# Redesigning a nanobody against a Parcubacteria GST N-terminal domain protein

The target is a GST N-terminal domain-containing protein from the Parcubacteria group; the sequence here may be one domain of it. The site combines helical surface with neighbouring strands and loops.

Target sequence: MLTLYLQPFCHYCERVLRFISEHELSVHTKDISREASVATELIALGGKRQVPYLIDETAGVSMYESADIIEYLKTHYVH

Starting nanobody: QVQLQESGGGLVQPGGSLRLSCAASGSTFSIDHIGWYRQDPGKGRELVALIYRDGSTFYAGSVKGRFTISRDNAKNTVYLEMSSLKPEDTAVYYCNAQSPVSPKIRRRFWGQGTQVTVSS

Modelled complex:
């Protein structure tokens, strides 16, 4: 299961979302602007209030940075 | 590689208390944080509490003031003391650890879970 932490009007989040849509990947999203608890959760898990942040529970990894996220998704989920 | 084994779940009445244990083994010296998630059937896992390498802690708002996470470094064991338990705390509780594999990537490890049931 893939989970992406994001927020509205985030250029880097939009790059990841576009990649996800273009390759029809299944990703659950969590919007840190919708509830303060989601932002607090992001900080607890990743260590900083920064988006996008990806968790891949199937592979057991997590990471920041839109470019790294896109490269990861491309390598592991796109043929 | 980190292995996690939960224990301490069970059936308890509302207002009661339980202590969950998570025994960690393997390459445990590099763990950034270790803690607890919980899951209702058919739903995603909800973060409950974490304890960091430096001993600092995080609690979800729904459990703050009622749950306490702690660590016994000699036993490589993390505890979740749960008090003032409510029916909505009913879930499978999973231990989770996160550690770095590179500057940019973190590895996540799960236990198999322990059931907590709060029922009158």
């Amino acid at each position: 299961m893939l989970t992406l932490y994001l927020q509205p009007f985030c250029h880097y989040c939009e790059r990841v979302l576009r990649f996800i849509s273009e390759h029809e990947l299944s990703v659950h999203t969590k919007d840190i602007s919708r509830e303060a608890s989601v932002a607090t959760e992001l900080i607890a898990l990743g260590g900083k209030r920064q988006v996008p942040y990806l968790i891949d529970e199937t592979a057991g990894v997590s990471m920041y940075e839109s470019a790294d996220i896109i490269e990861y998704l491309k390598t592991h989920y796109v043929h | 590689q980190v292995q996690l084994q939960e224990s301490g779940g069970g059936l308890v009445q509302p207002g009661g208390s339980l202590r969950l244990s998570c025994a960690a083994s393997g390459s445990t010296f590099s763990i950034d944080h270790i803690g607890w998630y919980r899951q209702d059937p058919g739903k995603g896992r909800e973060l409950v509490a974490l304890i960091y390498r430096d001993g600092s802690t995080f609690y979800a708002g729904s459990v703050k003031g009622r749950f306490t996470i702690s660590r016994d470094n000699a036993k490589n064991t993390v505890y979740l003391e749960m008090s003032s338990l409510k029916p909505e705390d009913t879930a499978v509780y999973y231990c989770n650890a996160q550690s770095p594999v590179s500057p940019k990537i973190r590895r996540r490890f799960w236990g198999q879970g322990t059931q907590v049931t709060v029922s009158s």

None of these binders was made or assayed, so all structures and binding effects are predictions. Numbering runs sequentially along each chain rather than by an antibody scheme, and residues are the nanobody's unless marked as the target's. Each mutant is built on and compared with the parent, the best design so far.

## Mutant 1

Is the His33→Ile/Lys104→His/Arg108→Gln mutant a weaker or stronger partner for the target?

Result: Weaker, the prediction suggests. In the parent, His33 hydrogen-bonds to the backbone of target Leu45, while Lys104 and Arg108 form salt bridges with target Asp68 and Glu57, respectively. The mutant cannot be placed reliably, and no single substitution can be blamed.

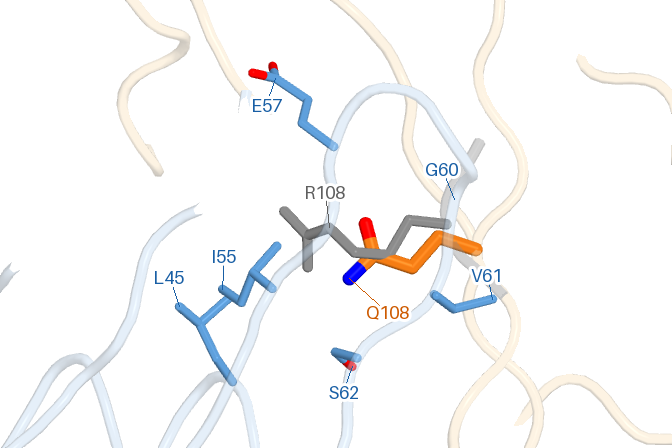
Arg108→Gln near target Ile55, Glu57 and Gly60, with the old side chain gray, the new one orange and target residues blue. Here and below, any dashes link polar atoms that lie close in one sampled model; the description keeps to bonds found in a majority of the models.

## Mutant 2

Would His33→Trp/Lys104→Ala/Arg107→Leu likely compromise the binder's hold on the target?

Result: Unlikely; the predicted hold stays about the same, and the parent is kept. Trp33 retains the hydrogen bond to target Leu45 and adds packing there. Ala104 trades the salt bridge for a backbone hydrogen bond with target Tyr64. Leu107 loses arginine's bond to the backbone of target Ala59, and Arg108 loses its salt bridge. Gains and losses may cancel.

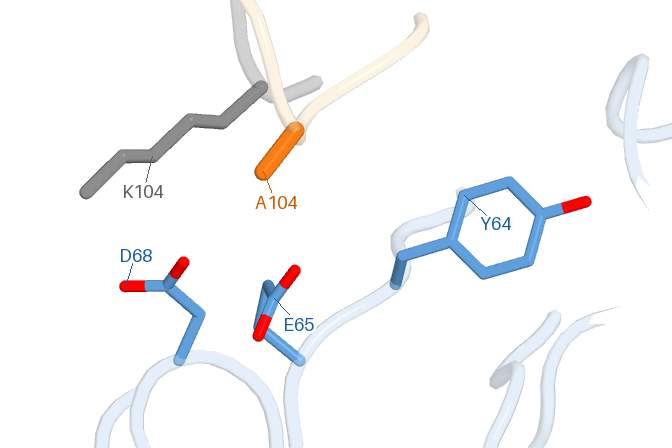
Lys104→Ala beside target Tyr64, Glu65 and Asp68.

## Mutant 3

Does Tyr52→Arg/Phe58→Tyr/Arg108→His help or hurt?

Result: It hurts predicted binding. The parent's CDR2 rings lie against a target helix, Tyr52 on its Ala44 and Phe58 on its Thr40 and Ala44. Losing one ring or the Arg108 salt bridge could be costly, but the mutant has no dependable bound structure to show which.

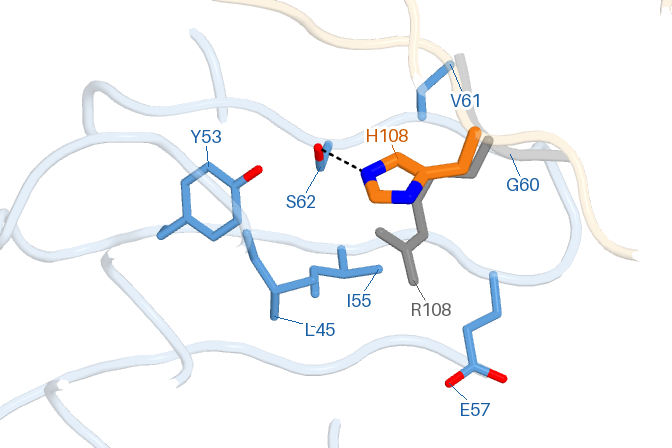
Arg108→His near target Ile55, Glu57 and Gly60.

## Mutant 4

What is the verdict on Tyr52→Phe: tighter, looser or the same binding?

Result: Looser, as computed. Tyr52 rests on target Ala44 and hydrogen-bonds to its backbone. Phenylalanine lacks only the hydroxyl, so that bond probably matters, although the mutant's placement is uncertain.

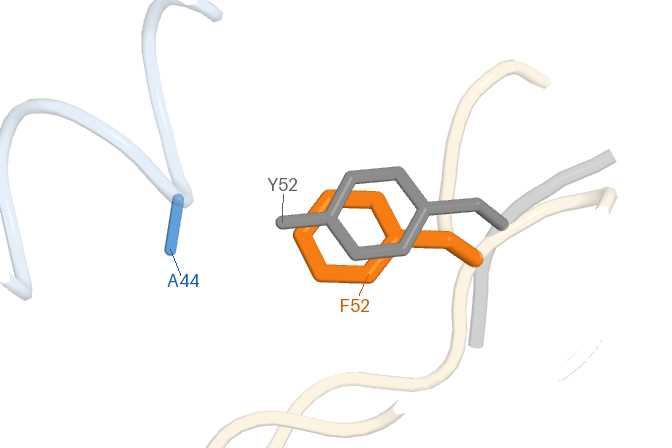
Tyr52→Phe beside target Ala44.

## Mutant 5

How would you characterise the binding outcome of Phe58→Tyr/Lys104→Val/Arg106→Lys?

Result: Improved binding is predicted, and this mutant becomes the parent. Tyr58 covers target Thr40 and Ala44 as phenylalanine did, and Lys106 keeps the backbone pairing with target Ser62. Val104 packs against target Asp68 in place of the salt bridge. That ion pair seems dispensable, as exposed ones often are, but the gain cannot be assigned to one substitution.

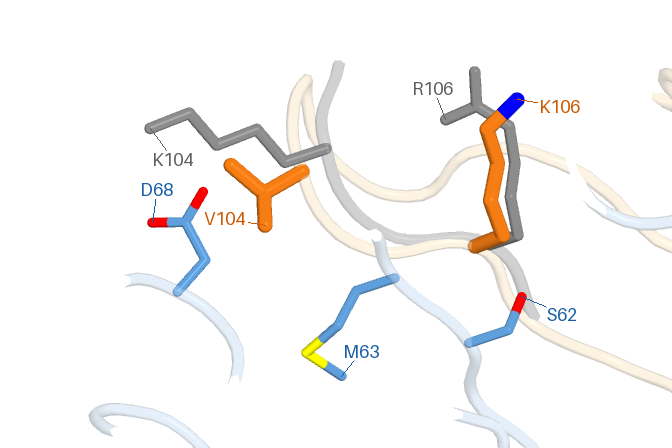
Lys104→Val/Arg106→Lys with target Ser62, Met63 and Asp68.

## Mutant 6

Does Phe29→Ser/Ile105→Arg/Arg108→Leu make a weaker or stronger partner?

Result: Stronger, by prediction, and all three substitutions carry forward. Position 29 has no lasting target contact before or after. Arg105, longer than isoleucine, reaches target Met63 as well as Val61. Leu108 keeps the backbone bond to target Gly60, but leaves target Ile55 and Glu57 to lie along the target strand from Gly60 to Ser62.

Framework Arg45 takes over the salt bridge to target Glu57, perhaps making a charge at 108 unnecessary. Val104 gains a backbone bond with target Tyr64, while His33 and Gln98 lose their hydrogen bonds to target Leu45.

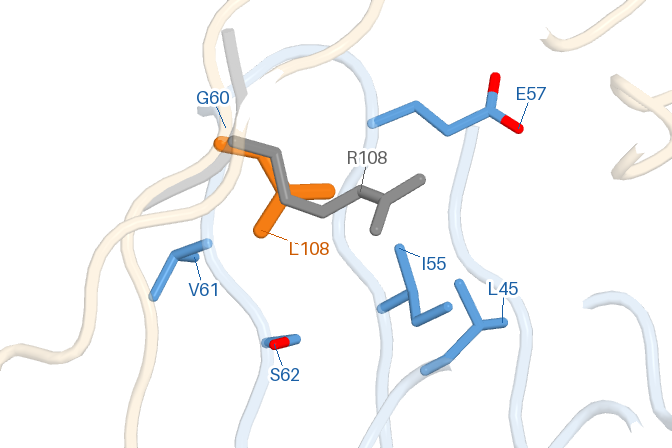
Arg108→Leu with target Glu57, Gly60, Val61 and Ser62.

## Mutant 7

Would Tyr52→Arg/Tyr58→Met/Arg105→Tyr likely compromise the binder's hold?

Result: Yes, the modelled hold weakens. Arg52 loses the hydrogen bond to target Ala44, and Met58 only grazes the helix. Tyr105 adds contact with target Tyr72, but Val104 loses its bond to target Tyr64. Replacing both CDR2 rings with flexible chains plausibly outweighs the added packing.

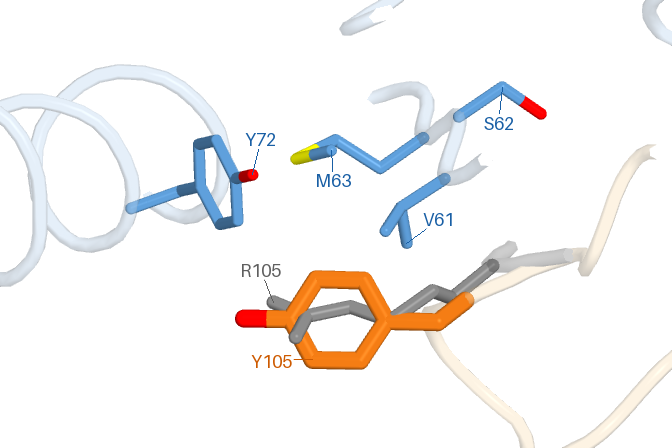
Arg105→Tyr with target Val61, Met63 and Tyr72.

## Mutant 8

Does His33→Tyr/Arg107→Lys/Leu108→His help or hurt?

Result: It hurts, according to the prediction. Tyr33 gains packing and a hydrogen bond at target Leu45, His108 bonds to target Ser62, and position 107 remains peripheral. However, Arg105 leaves target Val61, and Lys106 and Trp110 lose bonds to the backbone at target Leu45 and Glu57. New hydrogen bonds need not bring a net gain.

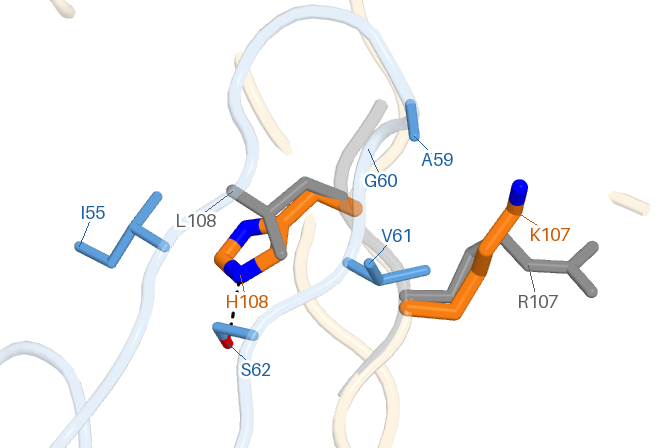
Arg107→Lys/Leu108→His along target Ala59 to Ser62.

## Mutant 9

What is the verdict on Tyr58→Val/Arg105→Trp/Lys106→Tyr: tighter, looser or the same?

Result: Far looser, as modelled. Valine may be too short to replace tyrosine on the helix. Two bulky rings might also crowd the strand, where Arg105 meets target Val61 and Met63 and Lys106 pairs with target Ser62. With no trustworthy bound arrangement, both ideas remain conjecture.

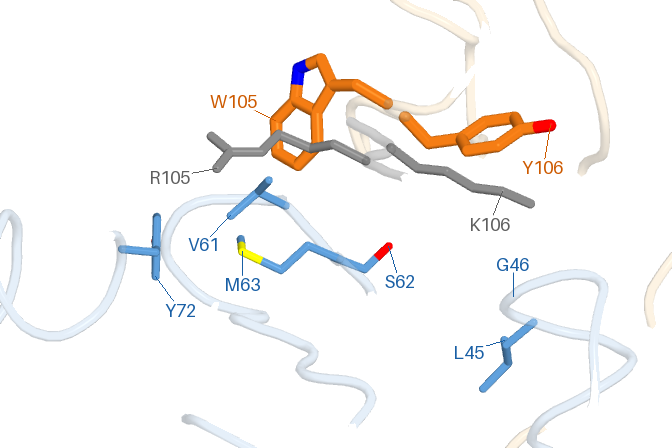
Arg105→Trp/Lys106→Tyr laid onto the parent's pose, near target Leu45, Val61, Ser62 and Met63.

## Mutant 10

How would you characterise the outcome of Leu108→His alone?

Result: Impaired binding is predicted. Histidine keeps leucine's strand contacts and adds a hydrogen bond to target Ser62, yet Arg105 again slips off target Val61. The new bond may not repay that loss and the cost of stripping water from a polar ring.

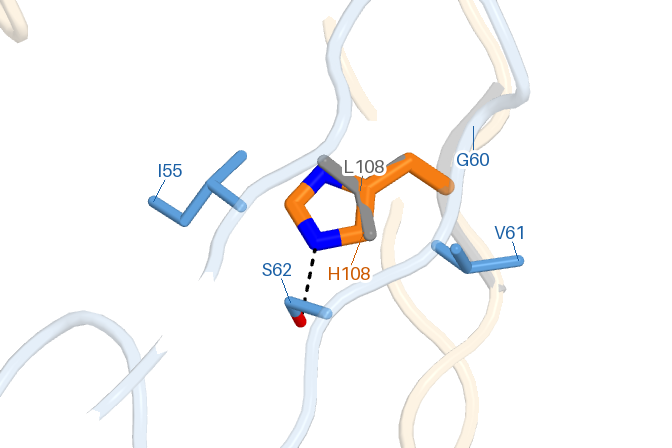
Leu108→His beside target Gly60, Val61 and Ser62.

## Mutant 11

Is the Leu108→Glu mutant a weaker or stronger partner?

Result: Much weaker, the computation indicates. Leucine lay against target Gly60, Val61 and Ser62, whereas glutamate yields no convincing complex. A carboxylate probably suits this uncharged patch poorly, and nearby target Glu57 may repel it.

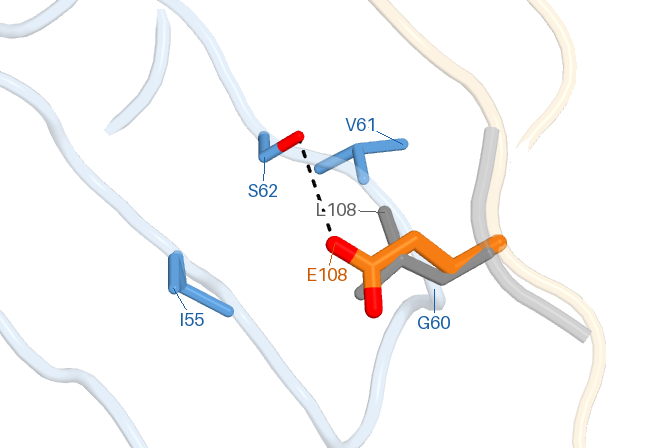
Leu108→Glu with target Ile55, Gly60, Val61 and Ser62.

## Mutant 12

Would His33→Ile likely compromise the binder's hold?

Result: Unlikely; the hold is predicted to tighten greatly, making this the new parent. Both side chains merely brush target Ala44 and Leu45. Elsewhere, Val104 gains packing against target Tyr64, Lys106 loses its bond to target Leu45, and Leu108 leaves target Ser62. These shifts do not explain so large a gain, though a nonpolar residue may better suit its nonpolar neighbours. Mutant 1 carried the same substitution, so a losing combination does not condemn each member.

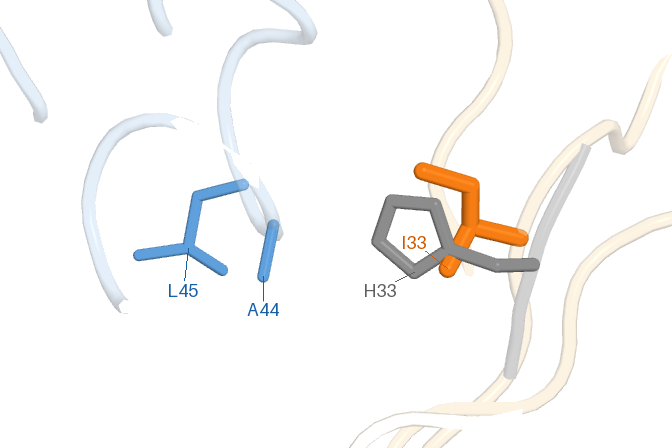
His33→Ile near target Ala44 and Leu45.

## Mutant 13

Does Val104→Tyr/Arg105→Ile/Lys106→Tyr help or hurt?

Result: It hurts predicted binding severely. In the parent, this CDR3 stretch follows the target strand, with backbone bonds from Val104 to target Tyr64 and from Lys106 to target Ser62. Two added rings might disturb that pairing, but the mutant's position is too uncertain to tell.

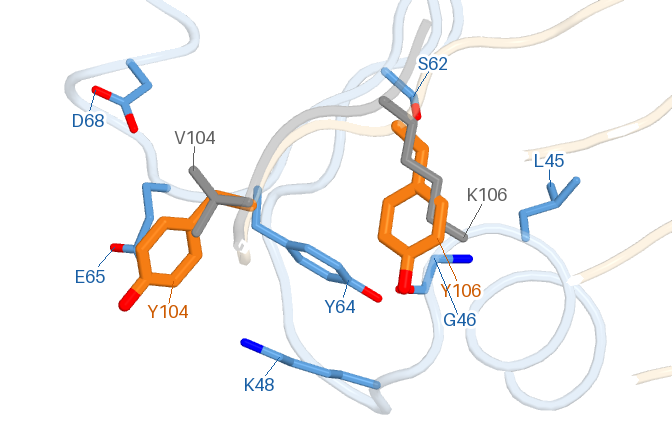
Val104→Tyr/Lys106→Tyr with target Leu45, Ser62, Tyr64 and Glu65.

## Mutant 14

What is the verdict on Leu50→Ser/Val104→Tyr/Leu108→Thr: tighter, looser or the same?

Result: Much looser, by prediction. Small polar residues replace the leucines that met target Ala44 and Val61, probably sacrificing nonpolar packing. Tyr104 again accompanies a large loss, though it is not isolated. No reliable complex emerges to separate these effects.

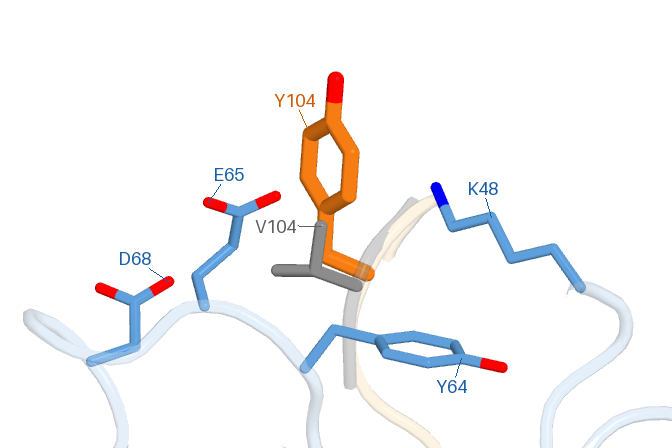
Val104→Tyr with target Lys48, Tyr64, Glu65 and Asp68.

## Mutant 15

How would you characterise the outcome of Tyr58→His?

Result: Greatly impaired binding is predicted. Histidine still touches target Thr40 and Ala44, and Lys106 even regains its bond to target Leu45, so the contacts do not explain the drop. A smaller, more polar ring may cover the helix less well than tyrosine or phenylalanine.

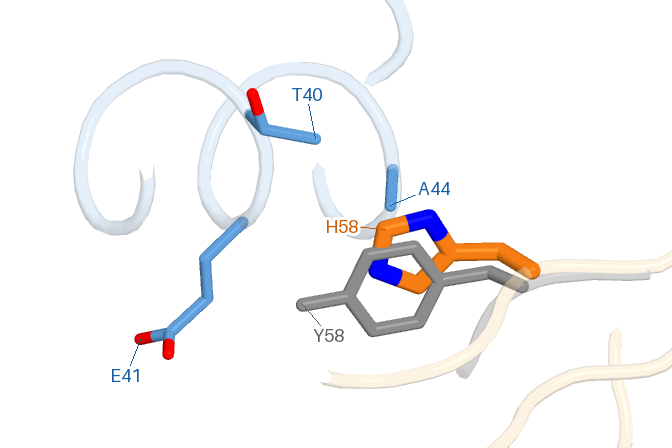
Tyr58→His against target Thr40, Glu41 and Ala44.

## Mutant 16

Is the Arg105→Met/Lys106→Arg/Leu108→Arg mutant a weaker or stronger partner?

Result: Far weaker, as computed. Met105 keeps target Met63 but loses target Val61, while Arg106 preserves the backbone pairing. Arg108 recovers its salt bridge with target Glu57 as Arg45 loses its own. The two arginines may compete for one carboxylate, leaving nothing to offset the departure of leucine.

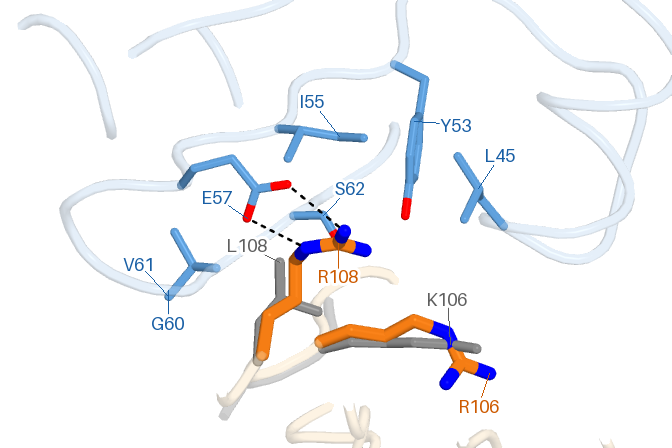
Lys106→Arg/Leu108→Arg with target Ile55, Glu57, Gly60 and Ser62.

## Mutant 17

Would Leu108→Ile likely compromise the binder's hold?

Result: Yes, a weaker hold is expected. Isoleucine makes the same contacts with target Gly60 and Val61, but Val104 no longer rests on target Tyr64. Branching nearer the backbone may subtly shift how CDR3 sits.

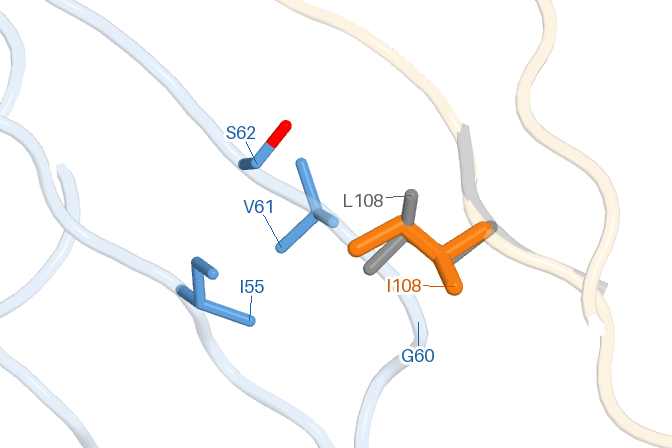
Leu108→Ile beside target Gly60, Val61 and Ser62.

## Mutant 18

Does Gln98→Trp/Arg107→Gln/Leu108→Trp help or hurt?

Result: It hurts a great deal in the prediction. Gln98 and Arg107 only skim the target in the parent, whereas Leu108 sits against the strand. Tryptophan may be too bulky at 98 or 108, but the mutant finds no clear binding position to confirm this.

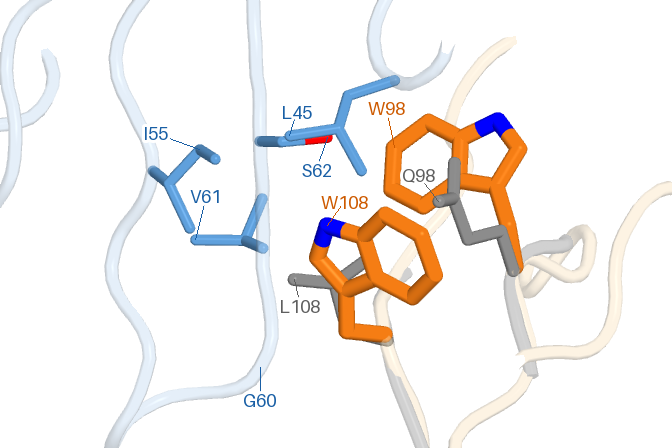
Gln98→Trp/Leu108→Trp laid onto the parent's pose, near target Leu45, Ile55, Gly60 and Val61.

## What this target wants from a binder

The best design is mutant 12, predicted to bind far better than the start. It carries Phe29→Ser/His33→Ile/Phe58→Tyr/Lys104→Val/Ile105→Arg/Arg106→Lys/Arg108→Leu.

Final nanobody: QVQLQESGGGLVQPGGSLRLSCAASGSTSSIDIIGWYRQDPGKGRELVALIYRDGSTYYAGSVKGRFTISRDNAKNTVYLEMSSLKPEDTAVYYCNAQSPVSPVRKRLFWGQGTQVTVSS

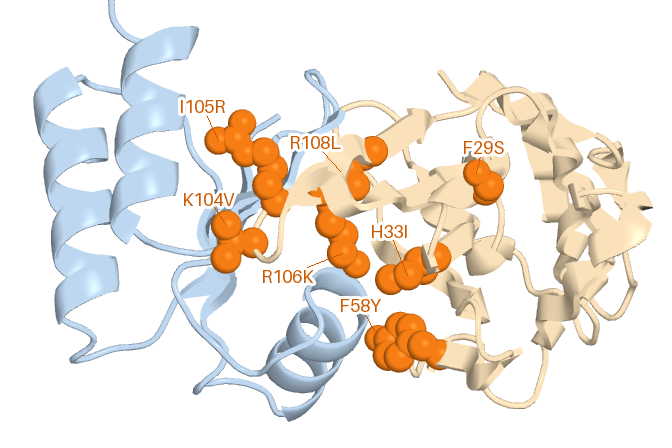
The final complex, with the target pale blue, the binder pale orange and side chains that differ from the start as orange spheres.

The predictions favor a CDR3 that pairs backbone to backbone with the target strand: Val104, Lys106 and Leu108 with target Tyr64, Ser62 and Gly60. Leucine is preferred at 108, where histidine, isoleucine and especially glutamate each fare worse. Compact valine at 104 and a long arginine at 105, spanning target Val61 and Met63, are supported only in combinations.

On the target helix, they favor Tyr52 with its hydroxyl, a six-membered aromatic ring at 58, and nonpolar isoleucine at 33 near the edge. Leu47 and Leu50 supply packing against target Leu45 and Ala44, while framework Arg45 and Trp110 engage target Glu57.

They disfavor phenylalanine at 52, histidine at 58, and combinations that remove CDR2 rings or put large aromatics at 104 to 106. Preserving the fit along helix and strand appears to matter more than adding a hydrogen bond.